Q: The target is a globin domain-containing protein from Trichuris, with this sequence: MVSIGVLKDHLSKCTLSMENGGQLFKHIFTANPELRRFYDVEDIDPDDTAKSRNIQQAGGSLLNSITYLVNQYDNERSFKQEIKEQICDFRERGIKLEDARKIKTGIIQFIKSKIGAQWSVKEEKEWELFFKRYYDAMKQHGLE

The starting minibinder is: MSEEELSDEEIREYVERFLEEEFEDFERELEEEASDPEKRGFLEYLRWLVSKIREKKNERRYYRQLYRTLYFYRAWRR

Co-folded model of the target and the binder:
């Protein structure tokens, strides 16, 4: 069972901005550099992708979506609808479910970087539970 | 968050009213705080969303994102 209040508290420290969007993808690409090909930055070191305007915009959108999913976690209809929206975005980029699963580690590391010393294995397990539902829903609604 | 999710039409009406009646004042307030990098980054993100809506391409997606951005801003400032 996921402690939504904990996740909401974490996200309140990850405000929507161009800078945070870039830092989000810096962590994603640092954890899995092969994902850069889906965002047309495969020739750019992960550390340097954070200043790309397109990466900042994509990261803002992803953070926006994750924040919404956490806030609507107990609203099955709203959660499902946003999962379908993310599936459409992933398909447009050619991202399959196995590729999408690689995004989790970087997102968790980004959030950990914002929380700092308060971070523990307990918080990490809460995010793992959230992402389990996230990816299960993507599979259920047709991301291959 | 709201008890029931707004329809796409309700979100469009909210955002269009915001852009017509409130955005310029809100933007000005954020500009006065833009010496703070966090506030500047938020302002830049906000401006980007507005520009995408004005391009009239995939606007449903950006209407939704702008609505949520404003909602979270108010919720987390209090």
């Amino acid at each position: 069972m996921v402690s939504i209040g904990v996740l909401k508290d974490h996200l309140s420290k990850c405000t929507l901005s161009m800078e945070n969007g870039g830092q989000l993808f810096k962590h994603i690409f640092t954890a899995n550099p092969e994902l850069r090909r889906f965002y047309d930055v495969e020739d750019i070191d992960p550390d340097d992708t954070a200043k790309s305007r397109n990466i900042q915009q994509a990261g803002g959108s992803l953070l926006n979506s994750i924040t919404y999913l956490v806030n609507q976690y107990d609203n099955e209809r709203s959660f499902k609808q946003e999962i379908k929206e993310q599936i459409c975005d992933f398909r447009e980029r050619g991202i399959k479910l196995e590729d999408a699963r690689k995004i989790k580690t970087g997102i968790i590391q980004f959030i950990k970087s914002k929380i700092g010393a308060q971070w523990s294995v307990k918080e990490e397990k809460e995010w793992e539970l959230f992402f389990k539902r996230y990816y299960d829903a993507m599979k259920q609604h047709g991301l291959e | 968050m709201s008890e029931e999710e707004l329809s796409d039409e309700e979100i469009r009406e909210y955002v269009e009213r915001f852009l017509e009646e409130e955005f310029e004042d809100f933007e000005r307030e954020l500009e006065e705080e833009a010496s703070d990098p966090e506030k500047r980054g938020f302002l830049e993100y906000l401006r980007w969303l507005v520009s995408k809506i004005r391009e009239k391409k995939n606007e449903r997606r950006y209407y939704r994102q702008l609505y949520r951005t404003l909602y979270f801003y108010r919720a987390w400032r209090r």

A: All structures and binding effects described here are computed, not measured.

Q: What happens with the binder mutations E5K, Y45L and F72W?

A: This variant is predicted to impair binding severely. In helix 2, Y45 hydrogen bonds to the target's N64 and G60 backbone; leucine keeps some packing but cannot make those bonds. K5, in the N-terminal loop, loses glutamate's bonds to target Y68 and S78, while W72 in helix 3 still packs against the target. Any of the three could contribute, and the starting design remains the parent.

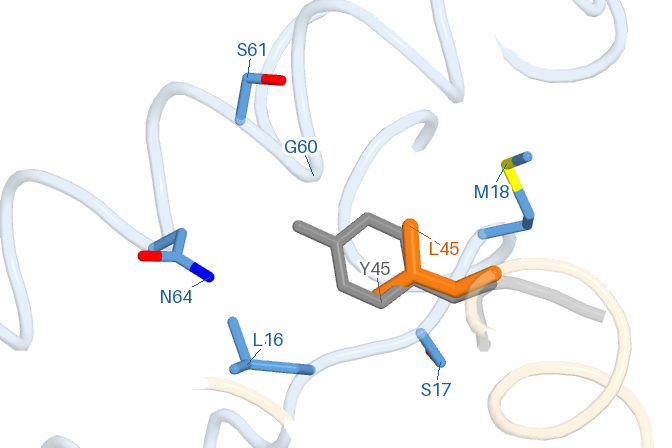
Y45L beside target L16, G60 and N64, with the old side chain gray, the new one orange and target residues blue. Dashes in these pictures mark polar contacts in a single prediction; only those that persist from model to model count as bonds in the text.

Q: What about M1Q, Y45F and W48I?

A: Together they are predicted to be very harmful. F45 still rests against the target but lacks the hydroxyl that bonded to G60 and N64. Q1 gives up methionine's packing on target Y68 and Q72, whereas I48 in helix 2 retains target M18 and Q57. The missing hydroxyl is a plausible cause, though it is not isolated.

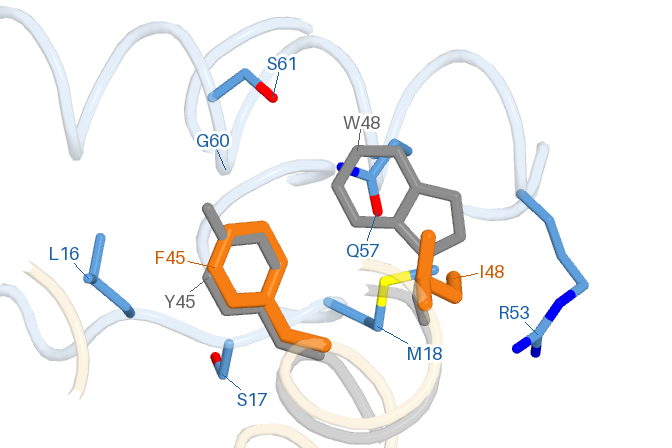
Y45F and W48I with target M18, Q57 and G60.

Q: And Q65L, in helix 3?

A: It is predicted to be harmless. Leucine loses the hydrogen bond to target S61 but keeps the packing and backbone bond with N64, suggesting that the S61 bond is dispensable. With no gain, the parent stays.

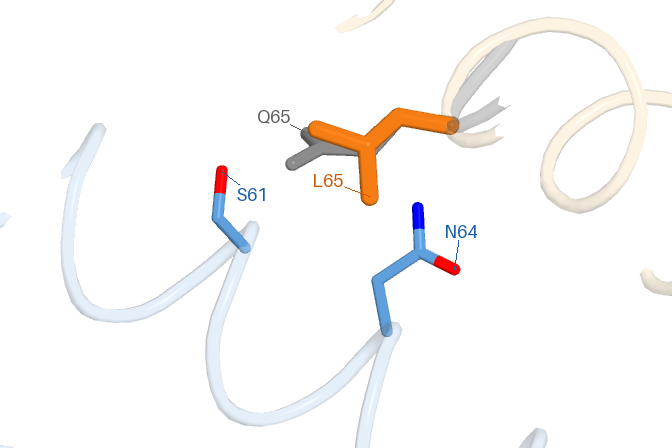
Q65L next to target S61 and N64.

Q: What does Y73W do in the same helix?

A: The mutation is predicted to improve binding. Tyrosine has no lasting target contact, while the larger indole reaches target T15. The binder's E38 and F42 also gain packing on T15, and E44 on target M18, so tryptophan may help both helices settle against this patch. This variant becomes the parent.

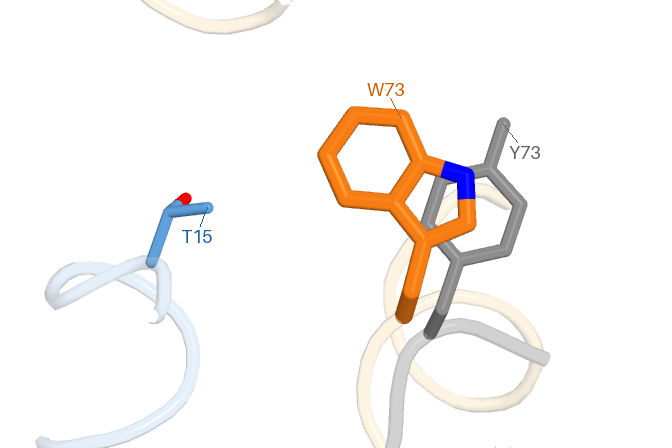
Y73W near target T15.

Q: How do K52M and T69A fare?

A: The pair is predicted to be helpful and is carried forward. Position 52, in helix 2, has no stable target contact either way. In helix 3, alanine gives up threonine's hydrogen bond to target N64, while binder R61 gains a salt bridge to target D89. These contacts do not clearly explain the gain. Alanine's preference for helices may help, but neither mutation can be credited alone.

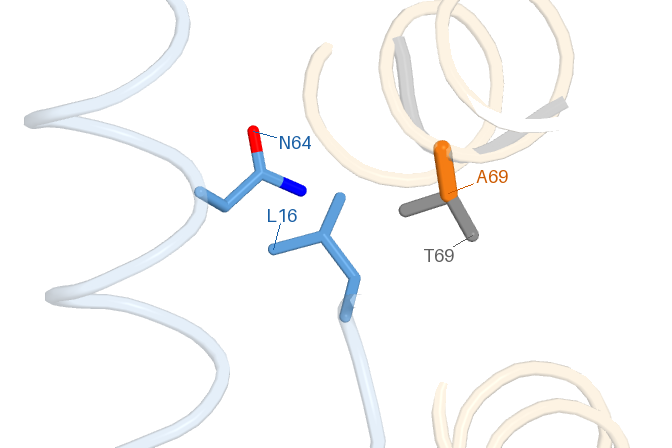
T69A beside target L16 and N64.

Q: What follows from Y45N with R64S?

A: Binding is predicted to be impaired, and the binder adopts a different pose. The short N45 reaches only target L16, abandoning tyrosine's broad packing and its bonds to G60 and N64. In helix 3, serine cannot replace arginine's salt bridge to target E82. The parent is kept.

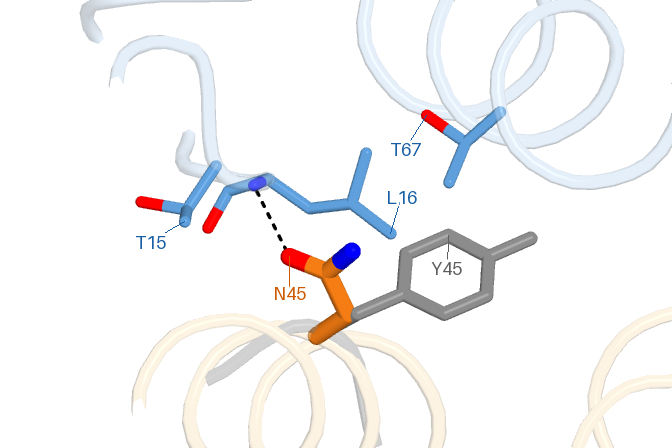
Y45N with target T15, L16 and T67, the old binder superimposed on the new pose.

Q: What about W48T, R64T and R78L?

A: This combination is predicted to impair binding greatly. The small T48 touches target Q57 but no longer M18, and T64 loses the bridge to target E82. The C-terminal R78 only grazes target S12, and leucine makes no contact. Binder W73 also leaves target T15. Less hydrophobic cover over M18 may be part of the cost.

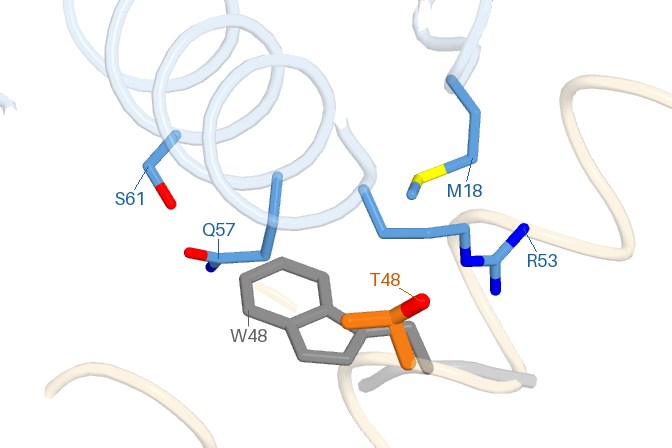
W48T near target M18 and Q57.

Q: And G41D, Y45F and R47N, all in helix 2?

A: They are predicted to be harmful. D41 makes new hydrogen bonds with target S17, M18 and E19, replacing glycine's backbone bond to M18. However, F45 lacks the bonds to target G60 and N64, and binder W73 loses target T15. Position 47 stays out of contact. The added bonds apparently do not offset the losses.

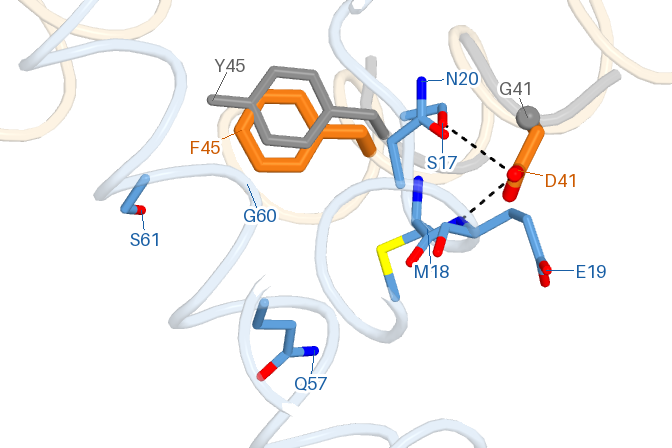
Y45F and G41D with target S17, M18, E19 and G60.

Q: How about M1D with W48L?

A: Binding is predicted to be essentially unchanged, so the parent stands. M1 only brushes target N71, leaving little for aspartate to lose. Leucine packs on target M18 and Q57 as tryptophan does, which suggests that a sizeable hydrophobic side chain suffices there without an aromatic ring.

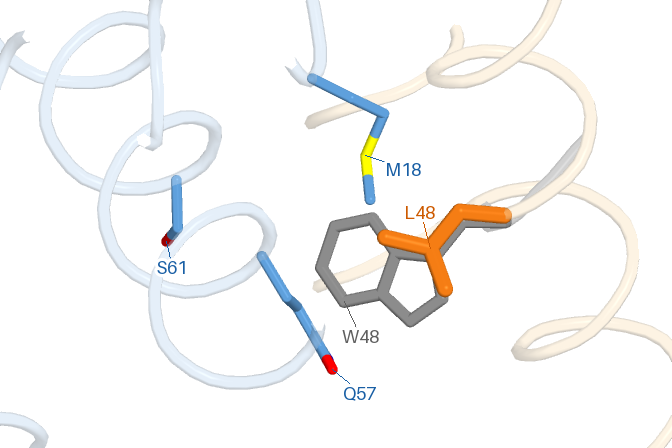
W48L against target M18 and Q57.

Q: What do E5K, D8E and Y45H do?

A: The variant is predicted to be strongly harmful. Histidine keeps packing on target S17, M18 and G60, but loses L16 and both hydrogen bonds, perhaps because it is shorter than tyrosine. E5 and helix 1's D8 lose only marginal contacts, making position 45 the likeliest cause.

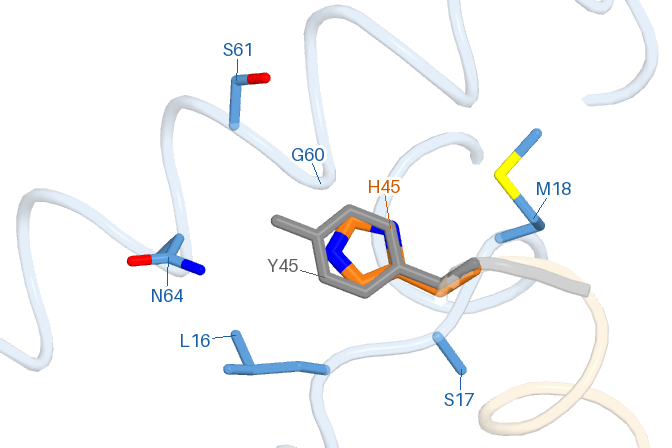
Y45H among target L16, M18, G60 and N64.

Q: What about E3I in the N-terminal loop?

A: It is predicted to be neutral and is not kept. Glutamate has no persistent contact, whereas isoleucine packs on target Y68, N71 and Q72, with backbone bonds to the last two. Binder R64 switches its salt bridge from target E82 to E85. The extra contacts bring no clear benefit, possibly because pinning down a flexible tail has a cost.

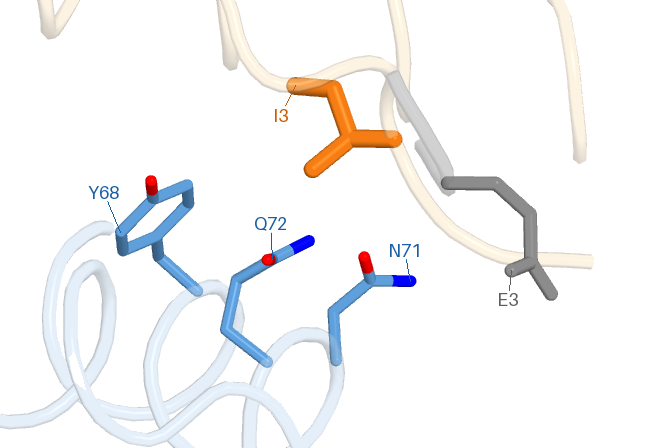
E3I by target Y68, N71 and Q72, with the old binder overlaid on the new pose.

Q: And E3I together with K39V and Y67R?

A: These are predicted to improve binding, giving a new parent. I3 again packs on target Y68, and the first three binder residues hydrogen bond to target N71. Positions 39 and 67, in helices 2 and 3, have no regular target contact before or after. Since E3I alone is neutral, one or both probably contribute indirectly, in a way the contacts do not reveal.

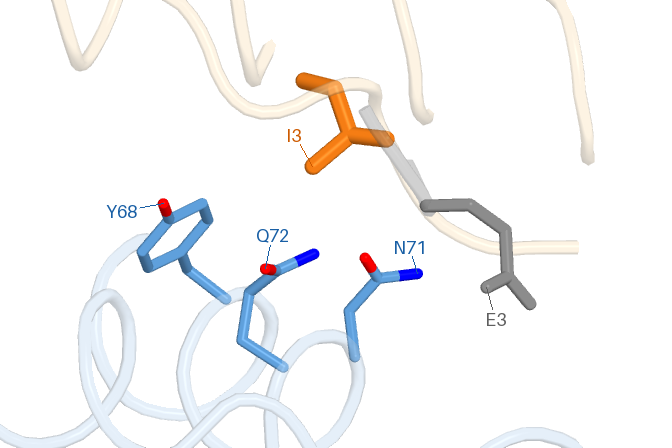
E3I with target Y68, N71 and Q72, the old binder aligned to the new pose.

Q: What does Q65M change?

A: It is predicted to leave binding about the same. Methionine preserves the packing on target S61 and N64 and the backbone bond to N64. As with leucine, losing the S61 hydrogen bond seems to cost little. The parent retains Q65.

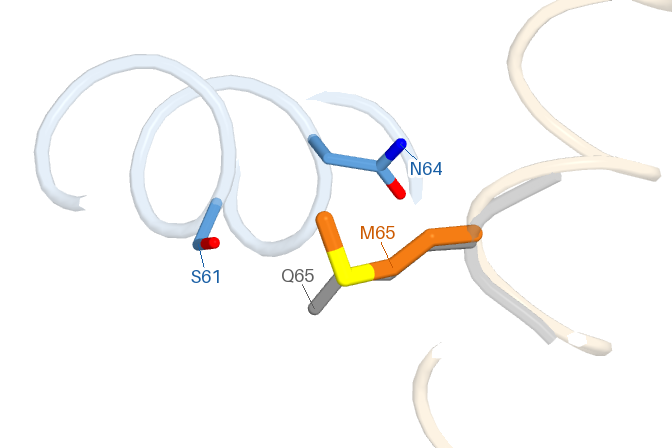
Q65M alongside target S61 and N64.

Q: And W76L, near the end of helix 3?

A: This mutation is predicted to be harmless, though it is not adopted. Tryptophan lies against target L11, S12 and T67, and leucine against S12 alone. The wider packing therefore seems to add little.

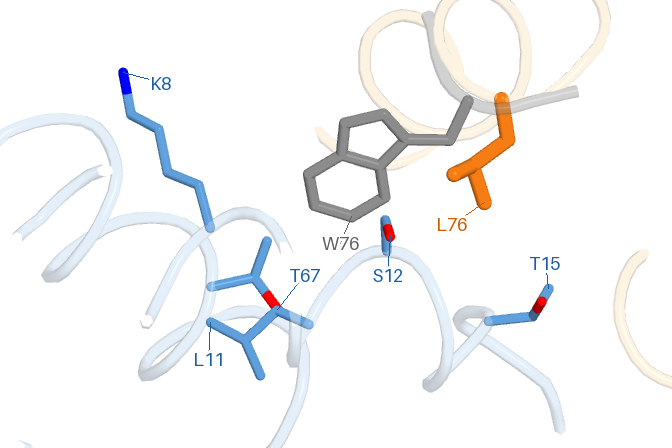
W76L near target L11, S12 and T67.

Q: What happens with E5G, R64F and R68M?

A: Little change in binding is predicted, and the parent stays. G5 loses hydrogen bonds to target N75 and S78. In helix 3, F64 and M68 give up salt bridges to target E85 and E82, and both pack on target Y68. Binder R61 now bridges to E82, and binder E4 bonds to N75. Hydrophobic packing and rearranged polar contacts may compensate for the losses.

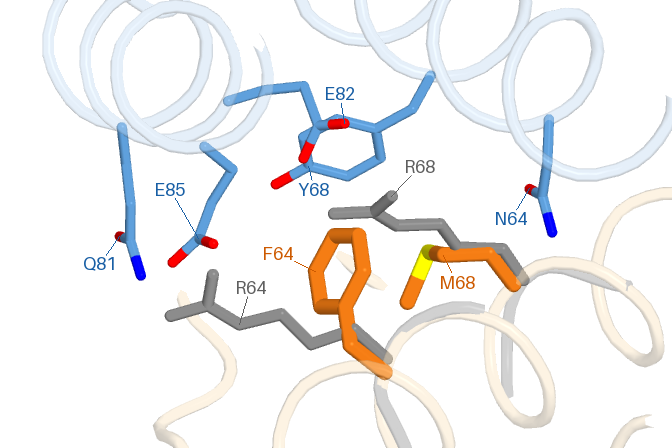
R68M and R64F with target Y68, E82 and E85.

Q: How does F42Y fare in helix 2?

A: It is predicted to make no real difference and is not carried forward. Phenylalanine only skims target L16 and S17, and tyrosine adds just a faint contact with T15. Its hydroxyl finds no hydrogen-bond partner on the target.

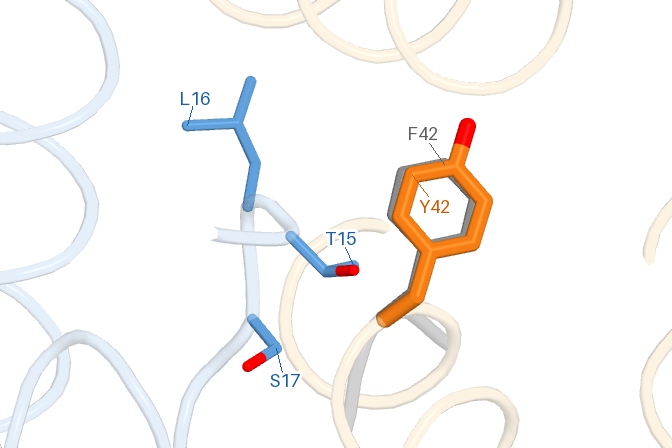
F42Y beside target T15, L16 and S17.

Q: What about I3T, R61H and A69E?

A: They are predicted to impair binding severely, and the pose is too uncertain to assign new contacts. In the parent, I3 packs on target Y68, R61 in helix 3 bridges to target D89, and A69 lies near target L16 and N64. Histidine may weaken that bridge, and glutamate may put a charge where there is little room, but both explanations are tentative.

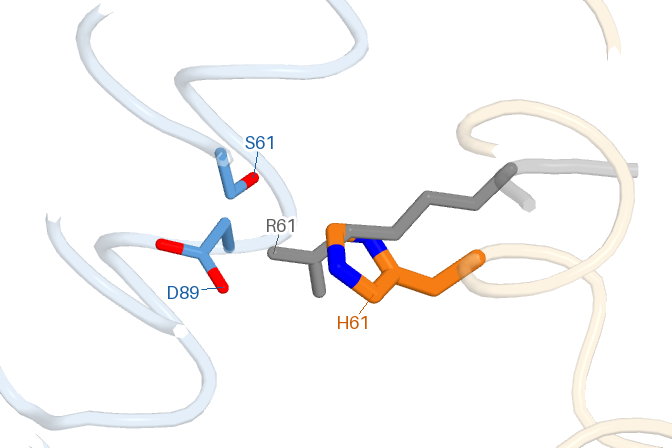
R61H with target S61 and D89.

Q: Which design is best overall?

A: The parent carrying E3I, K39V, K52M, Y67R, T69A and Y73W is predicted to bind far better than the start, with a confidently modelled interface.

Its sequence is: MSIEELSDEEIREYVERFLEEEFEDFERELEEEASDPEVRGFLEYLRWLVSMIREKKNERRYYRQLRRALYFWRAWRR

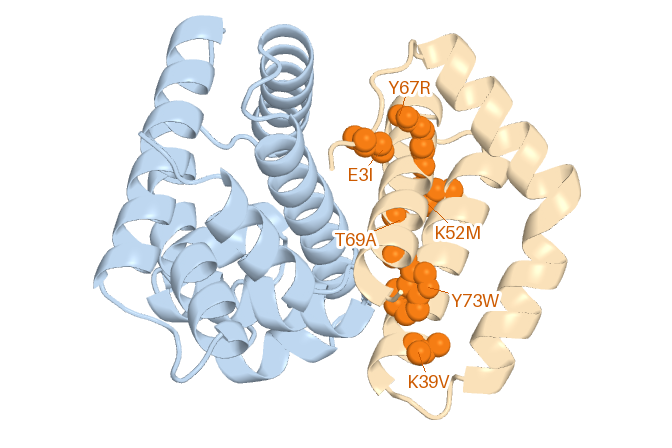
The final complex, with the target pale blue, the binder pale orange and side chains that differ from the start as orange spheres.

Q: What does this target want from a binder?

A: The predictions favor tyrosine at binder position 45, packing on target L16, S17 and G60 and hydrogen bonding to G60 and N64. Every variant replacing it does worse, although each carries other mutations. They also favor tryptophan at 73 against target T15, and a substantial hydrophobic residue, such as tryptophan or leucine, at 48 over target M18.

In the best design, binder F72 packs on target T67, Y68 and N71, I3 rests on Y68, and arginines 60, 61, 64 and 68 meet the acidic target residues E82, E85 and D89. Positions 64 and 68 tolerate hydrophobic replacements in one combination, and 42, 65 and 76 allow some variation.

The predictions argue against replacing Y45 and, less firmly, against small polar residues at 48 or 64 and glutamate at 69. Extra contacts alone do not guarantee better predicted binding.